# Designing an antibody Fv against a Nitrospinaceae DnaJ domain-containing protein

The target is a DnaJ domain-containing protein from Nitrospinaceae: MIKTPYHVLELSPQASNDDIKKAYRKMASQYHPDRVNGEDEKTIAEAHSKFLEIQSAYQELGELRQF

The starting Fv, numbered sequentially along each chain, is: VH: EVQLVQSGAEVKKPGSSVKVSCKASGYRFIYYNINWVRQAPGQGLEWMGEILTILDKAFYAQKFQGRVTITADKSTSTAYMELSSLRSEDTAVYYCARLKIRGEPGGAFDYWGQGTTVTVSS VL: DIQMTQSPSSLSASVGDRVTITCRISENISNELAWYQQKPGKAPKLLIYAADKLEDGVPSRFSGSGSGTDFTLTISSLQPEDFATYYCQHHEHYSSTFGQGTKLEIK

In silico complex, binder last:
């Protein structure tokens, strides 16, 4: 089963490079683990996992799209 | 309090390498990227590269590609920049800086190290 | 590559003056621009991010404006501690570019 970086960033595969960059900035900030600092451990762990996914997806798209 | 503390001044001969360290404290190191910027005497700021700390992956300005290596050690919260094949033109103050993405377009460097002077002389 | 040009490269001004520094970029960068202050022998200090947002702890006499390709840093009433060099900066997708700097000196 192929897990796509577009799915992680909530984008279609037809998204522009600018759309990818905008989605990344929004999601990296929204799911930054420091925004949930002081919450329960489950919430913090979920933020960490999502943040890592977002970083990996964006780096992968940067390589694919050569940006 | 957030701090970036850099290694001390270096005097190097042409053709050698220098490795500058940047130890972070007061925040969770893996969640913020580290950038390296240099400034030659009397000159402006020149971006060298960035390490994506959580992924341990670095990106470099084209000018430095092939001569610079940027790394991070998560266990010590320390970033490193190594510049090889040094020339007199590499004489500069080298800074590390933390990138913070703030939900608006673009990021900014909110904390800087104190700078490390590297002098390249024969 | 993005080209960033600051104007003027240097200027002299008196305490109490209103000072304006501009940054022109070769591409539309929306509001993805920051301003830094640097004093001799010190690391740069962030003043403005996202074109017009004031960093915590920065005096309100500093303001930023602009969008797209033309950006302005304004100091509304110059203080003695404001004599420094100012840089604009754009950071996007693992890359960053600085303007050449504007040196602000005492007249």
């Amino acid at each position: 089963m192929i897990k796509t970086p577009y799915h992680v960033l909530e984008l279609s595969p037809q998204a522009s490079n600018d759309d990818i960059k905008k989605a990344y900035r929004k999601m990296a900030s929204q799911y930054h683990p420091d925004r949930v600092n002081g919450e329960d451990e489950k919430t913090i762990a979920e933020a960490h996992s999502k943040f890592l996914e977002i970083q990996s997806a964006y780096q992968e798209l940067g390589e694919l799209r050569q940006f | 309090e957030v701090q970036l503390v850099q290694s001390g001044a270096e005097v190097k001969k042409p053709g050698s390498s220098v490795k500058v360290s940047c130890k972070a404290s007061g925040y969770r190191f893996i969640y913020y990227n580290i950038n390296w910027v240099r400034q030659a005497p009397g000159q402006g700021l020149e971006w060298m590269g960035e390490i994506l700390t959580i992924l341990d992956k670095a990106f470099y300005a084209q000018k430095f590609q092939g001569r610079v290596t940027i790394t991070a050690d998560k266990s010590t919260s320390t970033a490193y920049m190594e510049l090889s094949s040094l020339r007199s033109e590499d004489t500069a103050v080298y800074y590390c800086a933390r990138l913070k993405i703030r939900g608006e377009p673009g990021g900014a460097f909110d904390y800087w190290g104190q700078g490390t002077t590297v002098t390249v002389s024969s | 590559d993005i080209q960033m040009t600051q104007s003027p490269s240097s200027l002299s001004a008196s305490v109490g003056d209103r000072v304006t520094i501009t940054c022109r970029i070769s591409e539309n960068i929306s509001n993805e621009l920051a301003w830094y202050q640097q004093k001799p022998g010190k690391a740069p200090k962030l003043l403005i991010y996202a074109a017009d947002k004031l960093e915590d702890g920065v005096p309100s006499r500093f303001s930023g404006s602009g969008s797209g390709t033309d950006f302005t840093l304004t100091i509304s009433s110059l203080q003695p501690e404001d004599f420094a060099t100012y840089y604009c900066q754009h950071h996007e997708h693992y890359s960053s570019t600085f303007g050449q700097g504007t040196k602000l000196e005492i007249k």

All structures and binding outcomes here are computed predictions, not measurements.

## Trial 1: heavy-chain Y31F and L55F, light-chain E32I

What is the predicted effect of these replacements on binding?

Result: Negative, and strongly so. The variant cannot be placed reliably on the target. In the starting design, heavy-chain Y31 rests against target H32, P33, H48 and F51 and hydrogen-bonds to H48. Phenylalanine keeps the ring but lacks the hydroxyl. Heavy-chain L55F adds bulk beside target Q55, S56 and Q59, and light-chain E32I removes the charge that pairs with target R25. Any of these could be responsible.

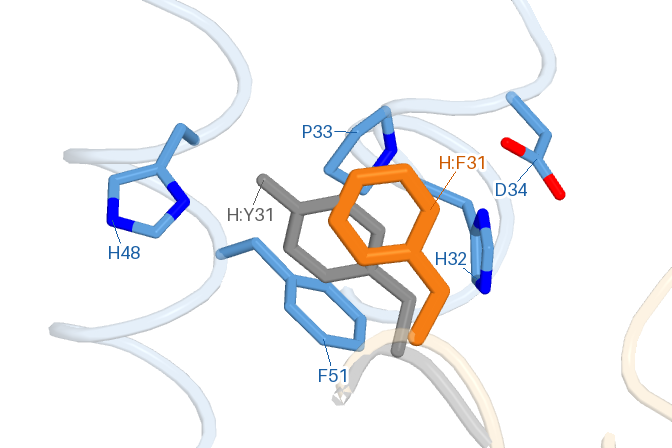
Heavy-chain Y31F laid onto the earlier pose near target H32, P33, H48 and F51, with the old side chain gray, the new one orange and target residues blue. Throughout, dashed lines are the polar contacts of just the one model drawn; the discussion ignores those that don't recur across predictions.

## Trial 2: heavy-chain R28K and P105L, light-chain H93L

If this variant were made, would it lose grip on the target?

Result: Yes, its predicted grip loosens greatly, and no dependable pose emerges. Light-chain H93 lies against target Y58 and F67 and hydrogen-bonds to the F67 backbone, which a leucine side chain cannot do. Heavy-chain R28K keeps the charge that pairs with target D34 but shortens its reach, while P105L alters a loop residue that only grazes target R25.

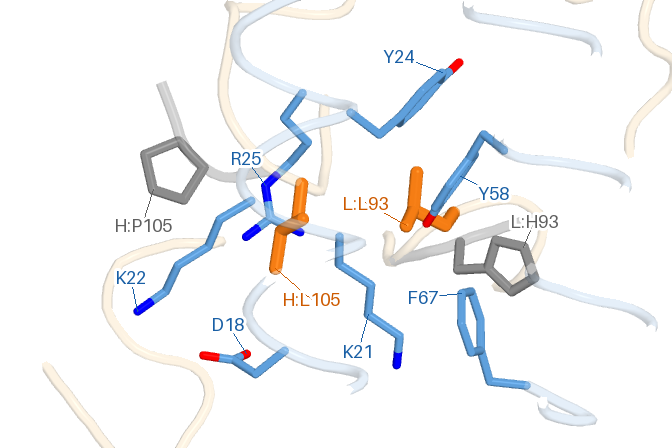
Light-chain H93L and heavy-chain P105L laid onto the earlier pose, with target K21, R25, Y58 and F67.

## Trial 3: heavy-chain P105G, light-chain Y94L

Would this pair make the binder better?

Result: Probably not; it looks far worse in the prediction, and its placement is uncertain. Light-chain Y94L removes an aromatic ring that sits against target Y58. Heavy-chain P105G swaps a rigid residue for a flexible one, which may loosen CDR-H3.

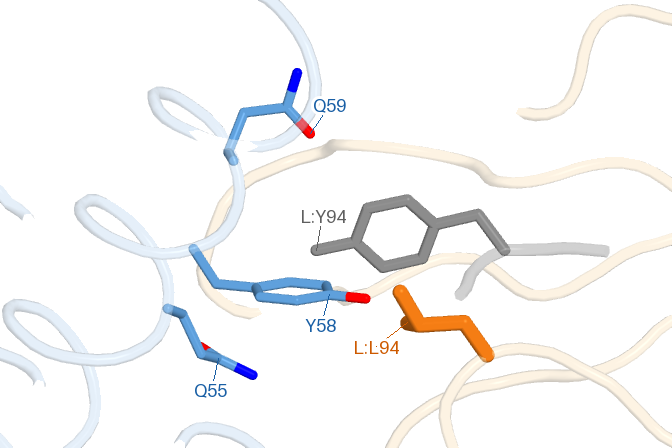
Light-chain Y94L with target Q55, Y58 and Q59.

## Trial 4: heavy-chain G103S, light-chain Y94H

Will these replacements let the binder engage the target more strongly?

Result: No, it is predicted to engage much less strongly, with no trustworthy pose. Heavy-chain G103 hydrogen-bonds to target S29 through its backbone, and serine may disfavor the loop shape that allows this. Light-chain Y94H offers target Y58 a smaller, more polar ring. The two effects cannot be separated.

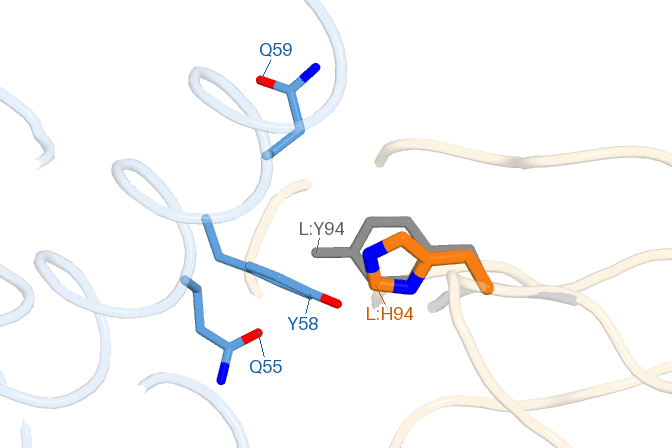
Light-chain Y94H laid onto the earlier pose beside target Q55, Y58 and Q59.

## Trial 5: heavy-chain Y31I, light-chain E92Q

Is binding diminished in this variant?

Result: Yes, predicted binding is sharply diminished, and the pose is again unresolved. Isoleucine at heavy-chain 31 supplies neither the ring nor the hydroxyl that tyrosine presents around target H48. Light-chain E92Q keeps the side chain's size but removes the charge needed for its salt bridge with target K21.

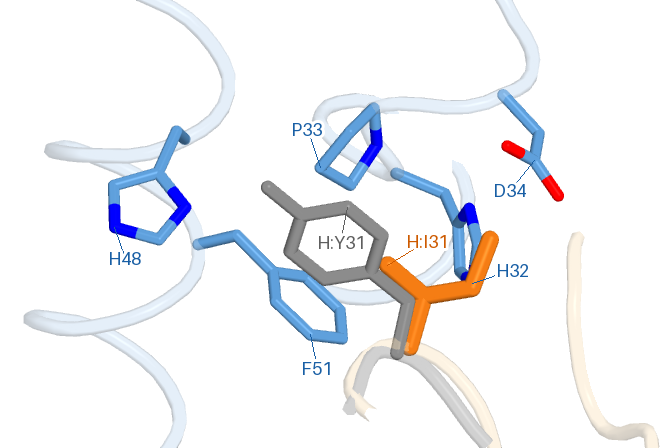
Heavy-chain Y31I laid onto the earlier pose among target H32, P33, H48 and F51.

## Trial 6: heavy-chain R28T and P105D

What is the expected effect of this pair on binding?

Result: Positive, by a large margin, and the variant becomes the working design. Heavy-chain T28 only brushes target D34, giving up arginine's salt bridge there and its hydrogen bond to the target P33 backbone. Heavy-chain D105 makes no lasting contact, although nearby I101 now reaches target Y24.

These contacts do not readily explain the gain. One possibility is that aspartate, unlike the leucine and glycine tried earlier, complements the positive charge of target K21, K22 and R25 from a distance. Neither replacement is tested alone.

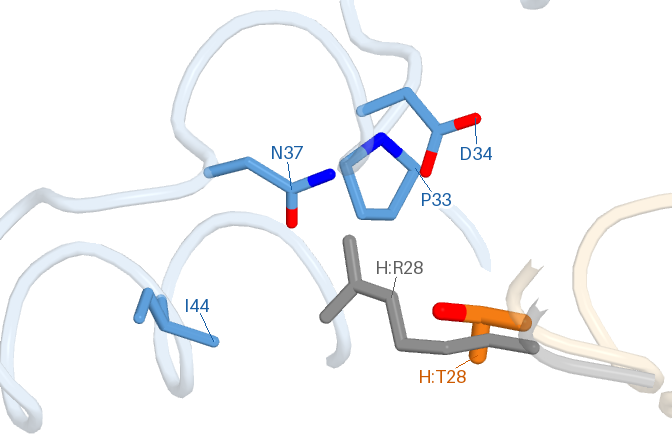
Heavy-chain R28T near target P33 and D34.

## Trial 7: heavy-chain G107V, light-chain E92D

Would this variant lose its hold on the target?

Result: No, its predicted hold stays about the same, and the working design is unchanged. The shorter light-chain D92 keeps the salt bridge with target K21 and no longer sits close to the like-charged target D18. Heavy-chain V107 adds only a glancing touch on target R25, while light-chain Y94 loses its packing against target Q59.

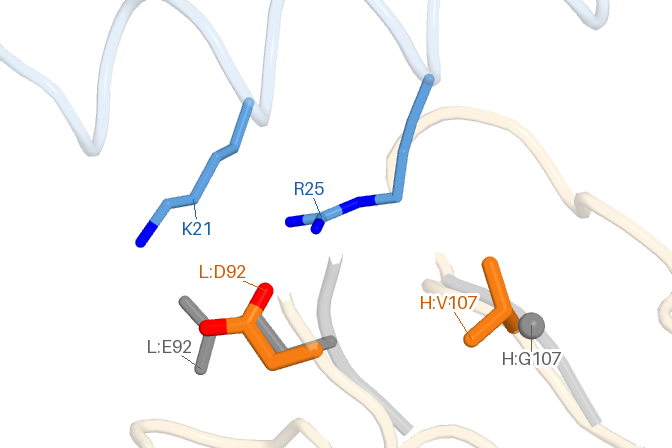
Light-chain E92D and heavy-chain G107V with target K21 and R25.

## Trial 8: heavy-chain L52V and T53P, light-chain Y94P

Would these three replacements improve the binder?

Result: Probably not; predicted binding looks about unchanged, so none is kept. Light-chain P94 meets target F67, whereas tyrosine lay against target Y58 and Q59 and hydrogen-bonded to the Q59 backbone. Heavy-chain V52 is marginal to the interface, and P53 stays out of contact.

Elsewhere, gains and losses seem to cancel. Heavy-chain E104 and light-chain E92 gain polar contacts with target R25, and light-chain H93 trades its earlier hydrogen bonds for a backbone bond to target Y58. Heavy-chain K57 loses its salt bridge with target E63.

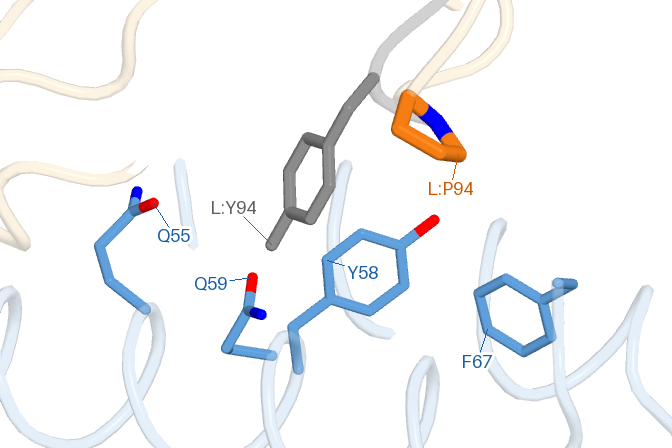
Light-chain Y94P with target Y58, Q59 and F67.

## Trial 9: heavy-chain Y32L and L55I

Will this pair let the binder engage more strongly?

Result: No, far less strongly according to the prediction, which yields no reliable pose. Heavy-chain Y32 lies against target H32 and D34 and hydrogen-bonds to D34, a bond leucine's side chain cannot supply. Heavy-chain L55I moves the branch point nearer the backbone, which may spoil the fit against target Q55 and Q59.

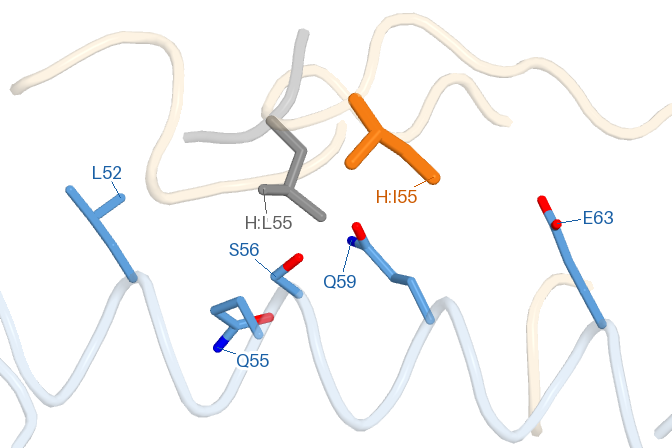
Heavy-chain L55I beside target Q55, S56 and Q59.

## Trial 10: heavy-chain R102S, light-chain E32D

Do these replacements diminish binding?

Result: Yes, modelled binding is diminished. Light-chain D32 still forms the salt bridge with target R25, and heavy-chain S102 skims target S29 just as arginine does. The contacts therefore leave the decline unexplained, and an intact salt bridge is no guarantee of an equally good design.

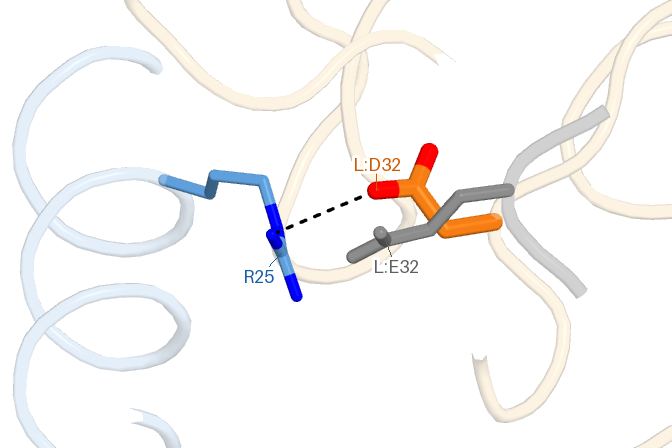
Light-chain E32D with target R25.

## Trial 11: heavy-chain T53P and G107V, light-chain Y94P

How do these replacements affect predicted binding?

Result: Neutral, so the working design stands. Light-chain P94 again trades target Y58 and Q59 for F67, while light-chain H93 loses its hold on F67 and its hydrogen bond to Y58. Heavy-chain L52 and F59 now press against target Q59, perhaps compensating. Heavy-chain P53 makes no lasting contact, and V107 only grazes target R25.

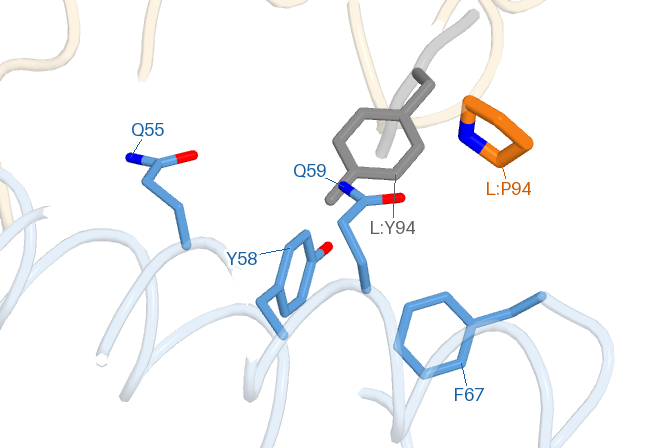
Light-chain Y94P alongside target Q55, Y58, Q59 and F67.

## Trial 12: heavy-chain R102Y, light-chain E92D

If this variant were made, would its grip weaken?

Result: No, its computed grip is much the same, and it is not adopted. Light-chain D92 again pairs with target K21 while avoiding D18, and heavy-chain Y102 has only a faint contact with target S29. In the heavy chain, E104 gains a backbone hydrogen bond to target R25 and L52 meets target Q59, but I101 leaves target Y24.

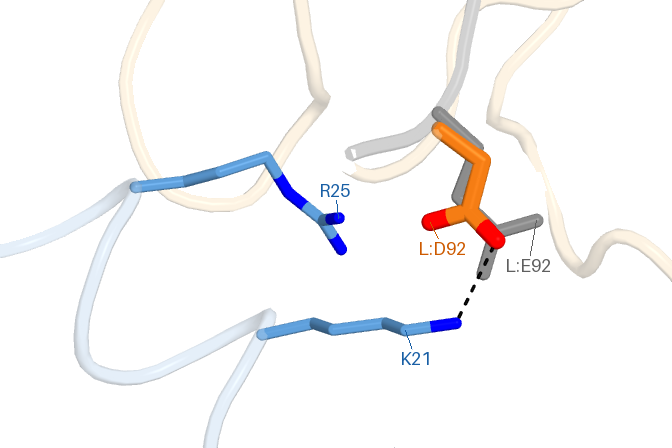
Light-chain E92D with target K21 and R25.

## Trial 13: heavy-chain L52V and R102Y, light-chain Y94P

Would this combination make the binder better?

Result: Probably, yes. Predicted binding improves, and all three replacements enter the working design. Heavy-chain V52 brushes target Q55 instead of Q59, Y102 remains in light contact with target S29, and light-chain P94 moves to target F67. Heavy-chain E104 gains its backbone bond to target R25, but the heavy-chain K57 salt bridge and the light-chain H93 hydrogen bonds are lost.

The contacts do not account for the improvement. Each replacement has already appeared in a neutral variant, so the benefit may depend on the combination.

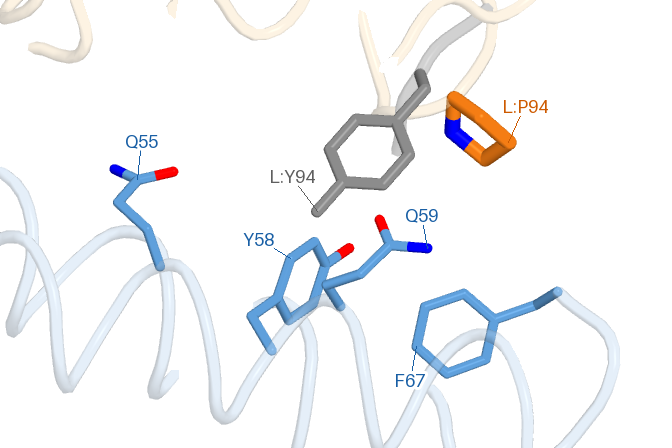
Light-chain Y94P near target Y58, Q59 and F67.

## Trial 14: heavy-chain Y31K and I101L, light-chain E32Q

Will these replacements strengthen engagement with the target?

Result: No, predicted engagement is much weaker, and the binder finds no convincing position. Heavy-chain Y31K puts a flexible, charged side chain where a ring meets target H32, P33, H48 and F51. Heavy-chain I101L reshapes the surface against target Y24 and R25, and light-chain E32Q removes the countercharge for R25.

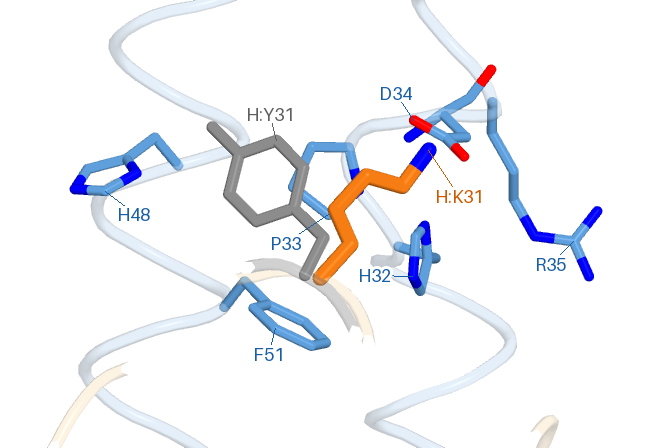
Heavy-chain Y31K laid onto the earlier pose near target H32, P33, H48 and F51.

## Trial 15: heavy-chain Y31M, V52F and I54L

Is binding to the target reduced in this variant?

Result: Yes, it is predicted to be greatly reduced. Heavy-chain M31 keeps tyrosine's packing partners and the backbone bond to target H32, but loses the hydrogen bond to target H48. Heavy-chain L54 keeps target F51 and L52 but loses Q55, while the larger F52 reaches target Q55 and Y58.

Other contacts appear, including the heavy-chain K57 salt bridge with target E63, without rescuing the design. This suggests that filling the space at heavy-chain 31 is not enough, though the other replacements may share the blame.

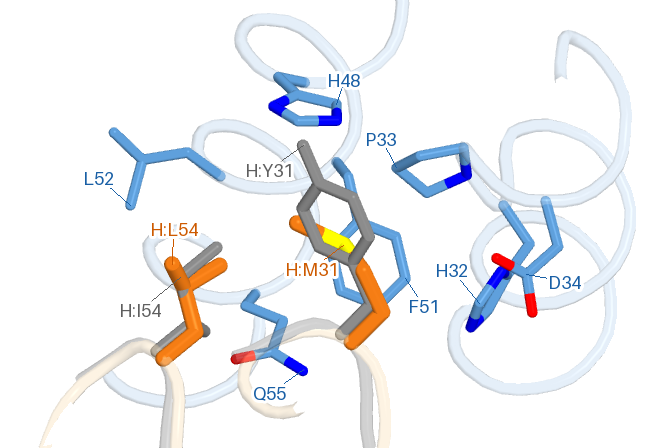
Heavy-chain Y31M and I54L with target H32, H48, F51, L52 and Q55.

## Trial 16: heavy-chain Y31I, F59L and I101R

What is the predicted effect of these three on binding?

Result: Strongly negative, with no credible pose. Heavy-chain Y31I again removes the ring and hydroxyl. Heavy-chain I101R places a positive charge where isoleucine lies against target Y24 and R25, inviting repulsion from R25. Heavy-chain F59L alters only a slight contact with target Q59.

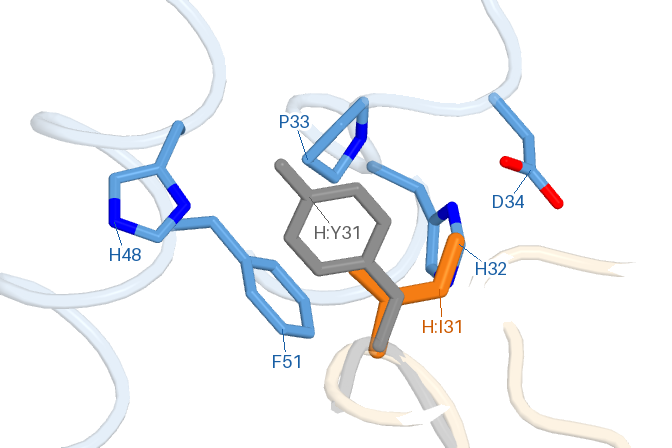
Heavy-chain Y31I laid onto the earlier pose with target H32, P33, H48 and F51.

## Trial 17: light-chain N31K, E92D and P94Y

Would this variant lose grip on the target?

Result: No, its predicted grip tightens, and it becomes the working design. Light-chain D92 forms a salt bridge with target K21 and avoids D18. The restored light-chain Y94 lies against target Y58 and Q59, while light-chain K31 makes no lasting contact.

Heavy-chain K57 regains target E63, heavy-chain Y102 forms a backbone hydrogen bond to target S29, and light-chain E32 packs against target R25, though heavy-chain I101 leaves target Y24. Better charge pairing plausibly helps, but E92D appeared in neutral variants earlier and cannot take the credit alone.

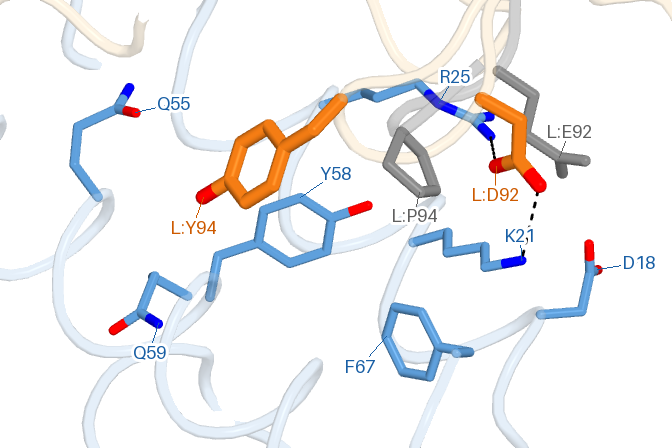
Light-chain E92D and P94Y with target D18, K21, Y58, Q59 and F67.

## The final design

The best design overall comes from trial 17: VH: EVQLVQSGAEVKKPGSSVKVSCKASGYTFIYYNINWVRQAPGQGLEWMGEIVTILDKAFYAQKFQGRVTITADKSTSTAYMELSSLRSEDTAVYYCARLKIYGEDGGAFDYWGQGTTVTVSS VL: DIQMTQSPSSLSASVGDRVTITCRISENISKELAWYQQKPGKAPKLLIYAADKLEDGVPSRFSGSGSGTDFTLTISSLQPEDFATYYCQHHDHYSSTFGQGTKLEIK

It carries heavy-chain R28T, L52V, R102Y and P105D, with light-chain N31K and E92D. It is predicted to bind far better than the starting design, through a confidently modelled interface.

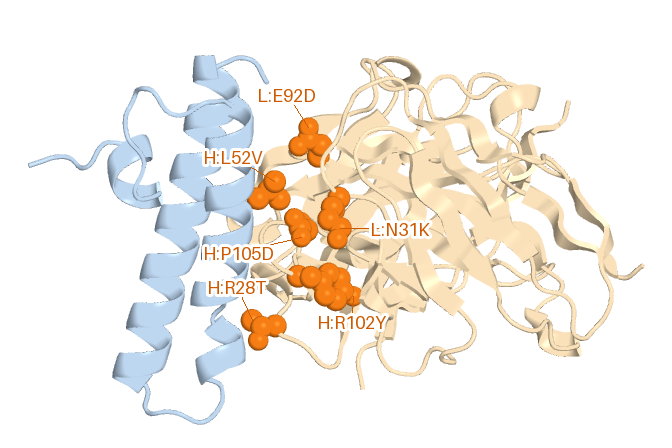
The whole final complex, with the target pale blue, the binder pale orange and side chains that differ from the start as orange spheres.

## What this target wants from a binder

The predictions favor tyrosine at heavy-chain 31, lying against target H32, P33, H48 and F51 and hydrogen-bonding to H48. Every variant that replaces it fares far worse, although always with other changes. They also favor heavy-chain Y32 for target D34, and the aliphatic heavy-chain I54 and L55 along the target helix from F51 to Q59, with heavy-chain K57 facing target E63.

The target's basic helix appears to want acidic partners: light-chain E32 for target R25 and light-chain D92 for target K21. Heavy-chain I101 adds packing against R25, while the backbones of heavy-chain Y102 and E104 bond to target S29 and R25. Light-chain H93 and Y94 together cover target Y58, Q59 and F67. Proline is tolerated at light-chain 94, whereas variants with leucine or histidine there fare poorly.

The predictions argue against removing those tyrosine hydroxyls in CDR-H1, neutralizing the light-chain acids, reshaping heavy-chain L55 or putting a positive charge at heavy-chain 101. They also favor heavy-chain T28 together with D105, a pair that brings the largest predicted gain while hardly contacting the target.